# Mutating a helical minibinder against a glycosyl hydrolase

The starting design is a 66-residue minibinder that lays its first helix across a glycosyl hydrolase family protein from Actinomycetes, with its third helix adding a contact.

Target: MPASDEFDYTGAPDESRWAIYGGVDGCWPGHAGNGQRCGYTNTVQDGYLRQTGYANGDTAGLASDLGQKYGRWEVRARVIADGNSGHAYHPVLITWPDSDEWPQGGEYDYFEVNVGDTSATAFMHHPTDSEVIQDEYHSGSLDLAQWHNYGFEWAPDGLTGYIDGQVWFHDTDPDVQAPGPMHQTIQLDNFCGCTMQKAYFDVGWARVYPL

Starting binder: MDKKREKKLKTEISFTKALIVSVEKKLESPEVKSHPEAYEKAKEFREELKEKLKELQKELEENRAS

The predicted pose of the binder on its target:
């Protein structure tokens, strides 16, 4: 699939598939102005993408160049702490509206944790004119440092989340349905703008399928 | 404008829109609202981002028109 990446190369993420936040050679302000998202923090080696969040707050974000309305997104990932102190980075897998409108376009965060957590959370944001409405889901115990496959299916009759092929949420509220196409983002977020605990968000592959 | 330059502009526009969203969420948080200096800095940053967005959109429009 054109939006899929097996990360079977070495170097920077493939710019024919990903927009690199910060550009390949630069940095842009991070989430809410916290730290920076940079190009150099995204590296591909040994069959996986590594996003590195540094103690100084330099971190990463990628957005797929291709969105779709409905479909299935699957990402094989692990979360590794590499520091002994500092605030936790926030790895997240999102389908973000191609429109860039929020909350009007919706947002599906089908994997979201703090580094060091022992379970995963998901948030399904309703498209609304202005009111912030989200449905929140929690997994059972999970060792985030191990490789896991995080799946998300967007169908007209519901949203379904998977961990290693097992359903852990199913959202059938018709009001959660986004109005337009969405694309994958892969992010390691700095939410405090302070000294951070160094961490890695590793992605073994990202795969996108039609329904 | 070539396709690579257009893609880079569109990427920066999309990113700037999402960044503005995140700053607006920060401005609505009770924590930031209770700290006047942080609130004013976030407001100033939002206005800077809005100006940057206008500049990027103008560049995209001018290059598509020429």

The first helix runs from Lys7, near the target's Asp65, past the target's Trp28 and Pro29–Gly33 stretch, to Lys25 beside the target's Trp102. All structures and outcomes here are a model's predictions, plausible but never measured. Each round mutates the incumbent, the best binder so far.

## Glu12Gln

Is Glu12Gln a gain or a loss for binding? Seemingly neither: the prediction is a wash, and the incumbent stays. Both side chains lie against the target's Trp28, so the charge appears to matter little.

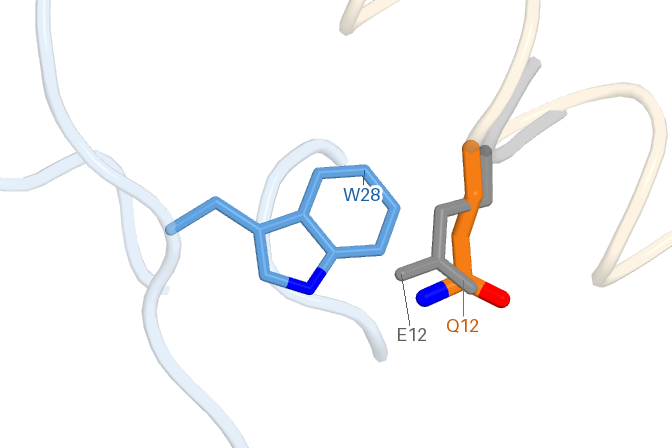
Glu12Gln beside the target's Trp28, with the old side chain gray, the new one orange and target residues blue. Each close-up shows one of several predicted models, with close polar atoms joined by dashes; the text counts only contacts that most of the models share.

## Phe45Ile

How does Phe45Ile affect binding? Very negatively, the model says, so it is dropped. Phenylalanine reaches from the third helix to the target's Pro29 and Gly33, whereas isoleucine only grazes Gly33. The shorter, branched side chain probably cannot bridge the gap.

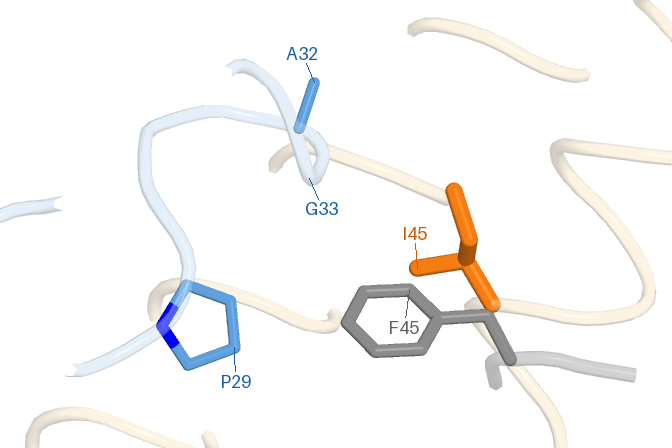
Phe45Ile with the target's Pro29, Ala32 and Gly33.

## Phe15Tyr

Does Phe15Tyr reduce affinity? No, predicted affinity rises, making this the new incumbent. The ring still nestles against the target's Tyr21, Trp28 and Arg37, and now hydrogen-bonds to Arg37 and the Pro29 backbone. The added hydroxyl apparently finds polar partners without sacrificing aromatic packing.

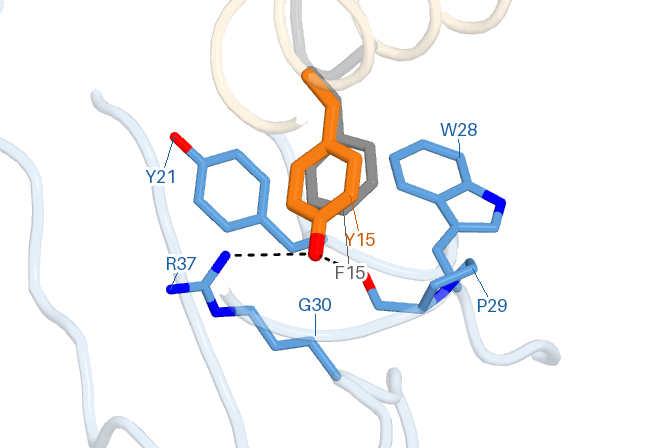
Phe15Tyr among the target's Tyr21, Trp28, Pro29 and Arg37.

## Thr11Asp and Lys25Arg

Do Thr11Asp and Lys25Arg bring a gain or a loss? A predicted gain, and both join Tyr15 in the incumbent.

The contacts hardly explain it. Asp11 keeps threonine's contact with the target's Ala19, loses Trp28 and sits near the like-charged Asp65. Arg25 stays against the target's Trp102 but lacks lysine's salt bridge to Glu107. The binder's Lys26 does gain a hydrogen bond to the target's Ala32 backbone. Neither mutation can be credited alone.

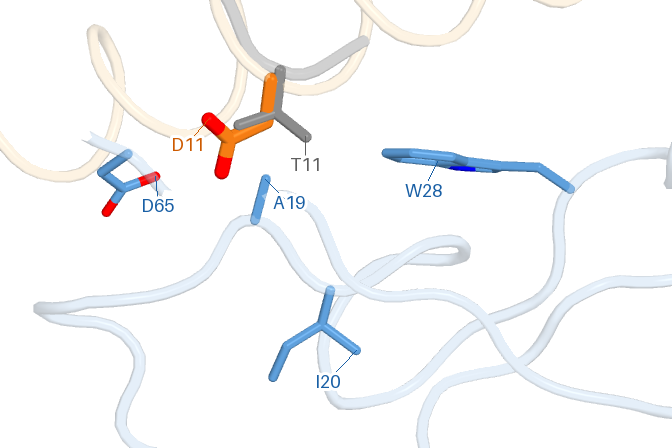
Thr11Asp near the target's Ala19, Trp28 and Asp65.

## Leu19Gln and Lys26Ser

What is the impact of Leu19Gln with Lys26Ser? Negative in the model, so the incumbent holds. Gln19 trades leucine's packing against the target's Pro29 and His31 for backbone hydrogen bonds to Pro29 and Gly30. Ser26 merely brushes the target's Ala32, losing lysine's hydrogen bond.

The binder's Phe45 picks up Ala32, but its Ser22 lets go of both His31 and Ala32. The new bonds may not repay that looser hold on the loop.

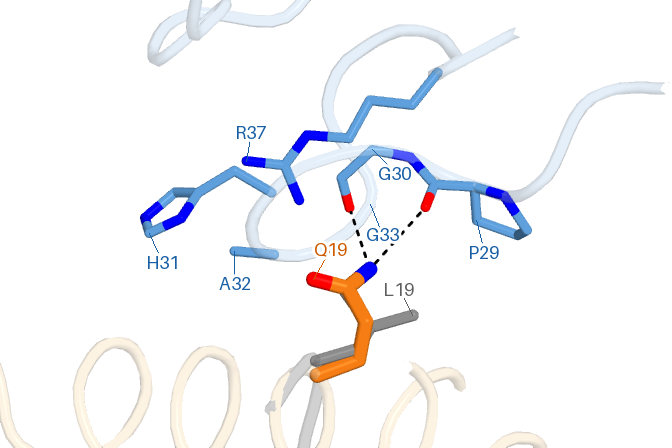
Leu19Gln beside the target's Pro29, Gly30, His31 and Ala32.

## Arg25Val

Does Arg25Val weaken binding? No, computed affinity stays about level, and Arg25 remains. Valine also rests against the target's Trp102, suggesting that this contact needs neither length nor charge.

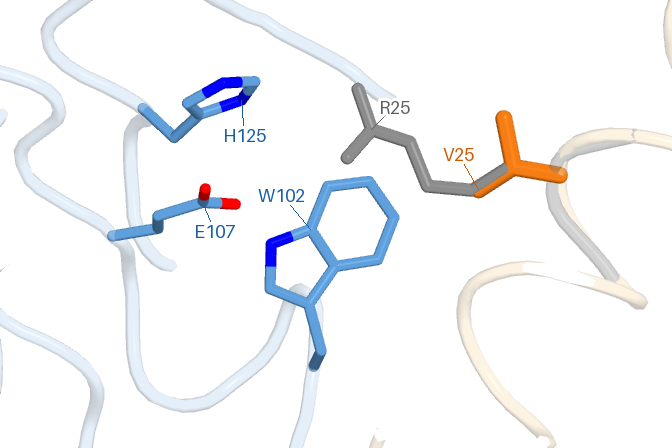
Arg25Val with the target's Trp102, Glu107 and His125.

## Tyr15Lys and Val21Ala

Are Tyr15Lys and Val21Ala a gain or a loss? A large predicted loss, and both are discarded. The model cannot place this binder reliably, so its contacts are unknown. Lysine removes the ring and may bring positive charge near the target's Arg37, while alanine shortens the side chain that met the target's Trp102. Either could contribute.

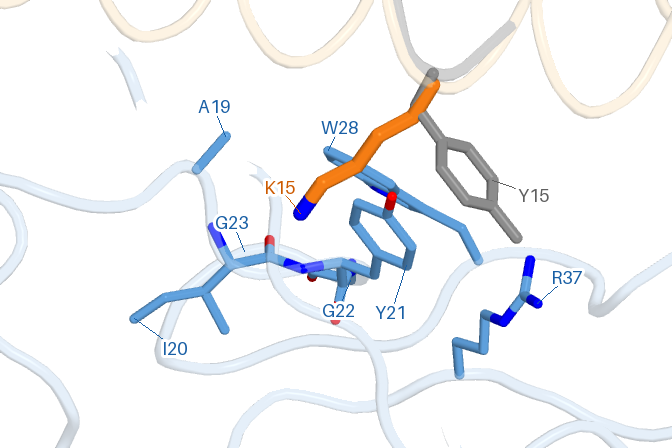
Tyr15Lys overlaid on the earlier pose, near the target's Tyr21, Trp28 and Arg37.

## Lys17Pro and Ser22Ala

How do Lys17Pro and Ser22Ala affect binding? Very negatively, by prediction, and neither is kept. The binder shifts. Position 17 leaves the target's Asp100, and position 22 leaves His31 and Ala32. Hydrogen bonds from the binder's Ser14, Tyr15 and Lys26 vanish too. Proline plausibly distorts the helix, though losing serine's hydroxyl may also matter.

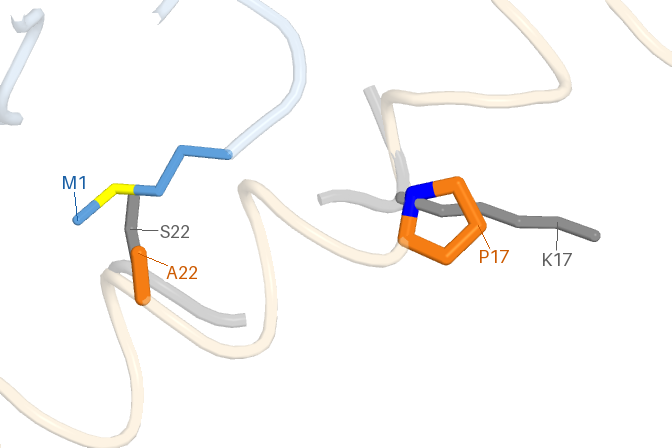
Lys17Pro and Ser22Ala, with the old binder laid onto the new pose and the target's Met1 drawn.

## Arg25Met and Glu28Ala

Do Arg25Met and Glu28Ala lower affinity? No, it is predicted to hold roughly steady, leaving the incumbent in place. Methionine takes over the contact with the target's Trp102, and binder position 28 has no lasting target contact either way. The binder's Lys26 loses its hydrogen bond to Ala32, so that bond seems dispensable.

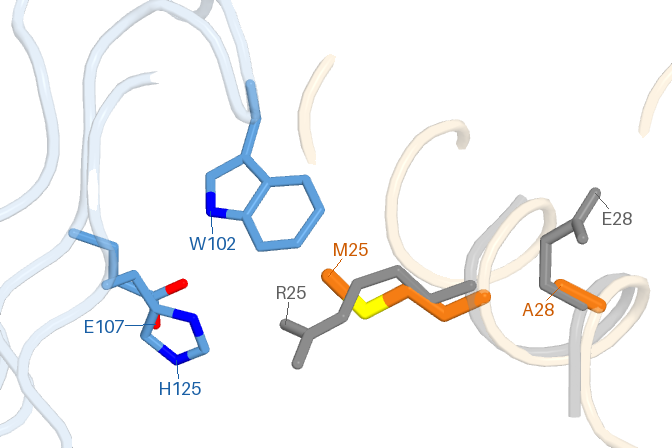
Arg25Met and Glu28Ala, with the target's Trp102, Glu107 and His125.

## Lys7Tyr and Asp11Val

Gain or loss for Lys7Tyr with Asp11Val? Neither, in the model, so the incumbent stands. Tyr7 replaces lysine's salt bridge to the target's Asp65 with packing and a hydrogen bond, keeping the backbone bond to Trp18 but not Glu15. Val11 removes the like-charge pairing and touches the target's Trp28 as well as Ala19. These changes may offset each other.

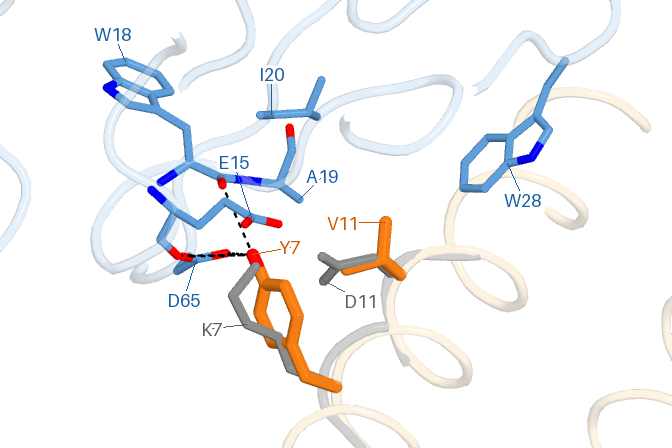
Lys7Tyr and Asp11Val near the target's Glu15, Trp18, Ala19, Trp28 and Asp65.

## Glu12Pro and Leu19Glu

What do Glu12Pro and Leu19Glu do to binding? The predicted effect is strongly negative, and both are dropped. No trustworthy placement emerges. Proline could disrupt the helix where it meets the target's Trp28, and glutamate puts a charge where leucine covered the target's Pro29 and His31.

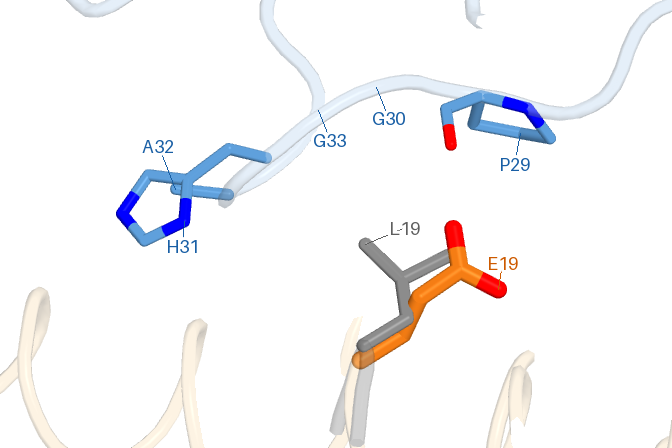
Leu19Glu overlaid on the earlier pose, along the target's Pro29–Gly33 stretch.

## Tyr15His and Leu19Met

Do Tyr15His and Leu19Met reduce affinity? Yes, sharply in the prediction, so the incumbent stays. The model finds no convincing docking arrangement. Histidine is probably too short to reproduce tyrosine's hydrogen bonds to the target's Pro29 and Arg37, though flexible methionine may also fit Pro29 and His31 less well than leucine.

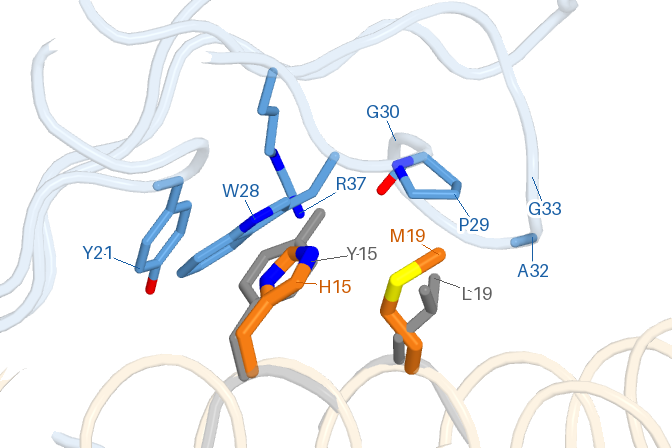
Tyr15His and Leu19Met overlaid on the earlier pose, near the target's Tyr21, Trp28, Pro29 and Arg37.

## Asp11Asn and Glu12Asp

Are Asp11Asn and Glu12Asp a gain or a loss? A modelled loss, and neither carries forward. The target's Ala19 and Trp28 remain in contact, and the like-charge pairing with Asp65 disappears. However, the binder's Lys7 loses its bond to the target's Trp18, and Leu19 leaves the target's His31. Aspartate favors helices less than glutamate, which might contribute.

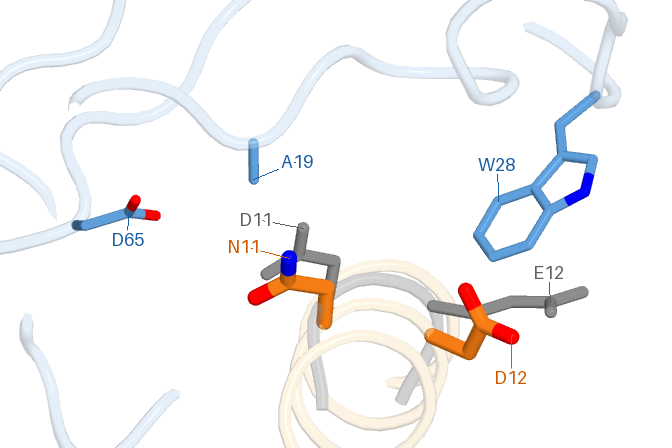
Asp11Asn and Glu12Asp beside the target's Ala19, Trp28 and Asp65.

## Ala18Leu and Ser22Tyr

How do Ala18Leu and Ser22Tyr affect binding? Negatively, the model suggests, so both are set aside. Leu18 keeps alanine's contact with the target's Trp96, which the binder's Val21 now touches too. Tyr22 still meets the target's His31 and Ala32 but loses serine's backbone hydrogen bond. That loss, or crowding by the larger side chains, could be responsible.

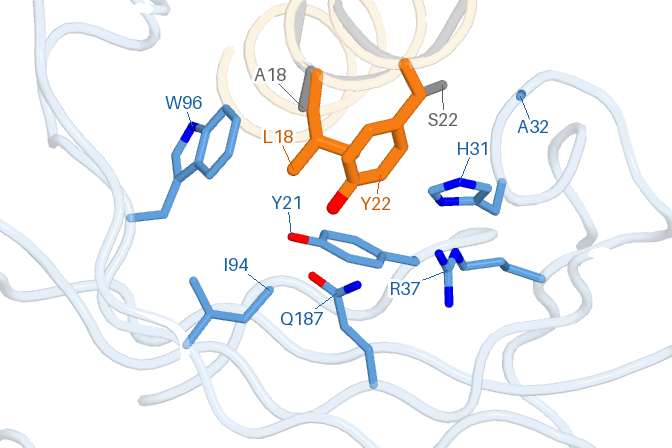
Ala18Leu and Ser22Tyr with the target's His31, Ala32 and Trp96.

## Tyr15Lys and Lys26Leu

Do Tyr15Lys and Lys26Leu weaken binding? Yes, predicted affinity falls steeply, and the incumbent holds. The binder's position becomes uncertain. Leucine's side chain cannot hydrogen-bond to the target's Ala32, but the lost Tyr15 ring is the likelier cause, since both variants with Lys15 fare this way.

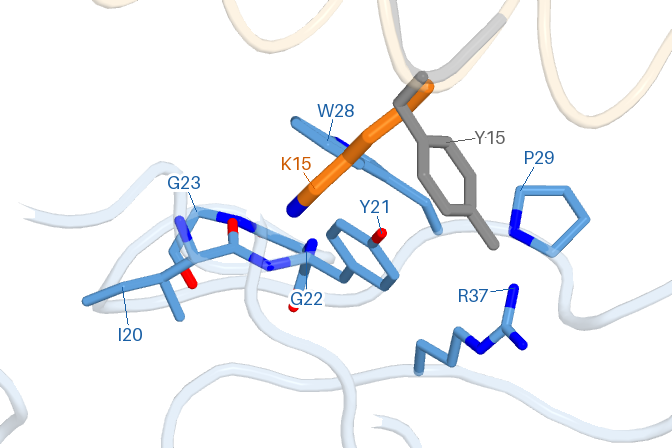
Tyr15Lys overlaid on the earlier pose, beside the target's Tyr21, Trp28, Pro29 and Arg37.

## What this target wants

The best design carries Thr11Asp, Phe15Tyr and Lys25Arg. It is predicted to bind far better than the start, with a confidently modelled interface.

Final binder: MDKKREKKLKDEISYTKALIVSVERKLESPEVKSHPEAYEKAKEFREELKEKLKELQKELEENRAS

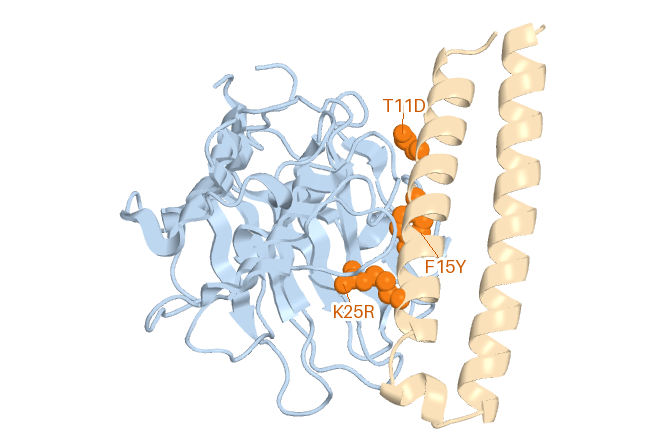
The final complex, with the target pale blue, the binder pale orange and the mutated side chains as orange spheres.

The predictions favor aromatic side chains at binder positions 15 and 45: tyrosine to pack and hydrogen-bond among the target's Tyr21, Trp28, Pro29 and Arg37, and phenylalanine to reach Pro29 and Gly33. Single mutations support both.

Paired mutations suggest, less firmly, keeping the binder's hydrophobic Leu19 against the target's Pro29 and His31, small Ala18 against Trp96, and small, polar Ser22 bonded to Ala32. Binder position 25 accepts arginine, valine or methionine against the target's Trp102, position 12 accepts glutamate or glutamine, and positions 7 and 11 allow some variety.

The predictions argue against proline within the first helix, lysine or histidine at 15, glutamine or glutamate at 19, and isoleucine at 45, though only the last was tested alone.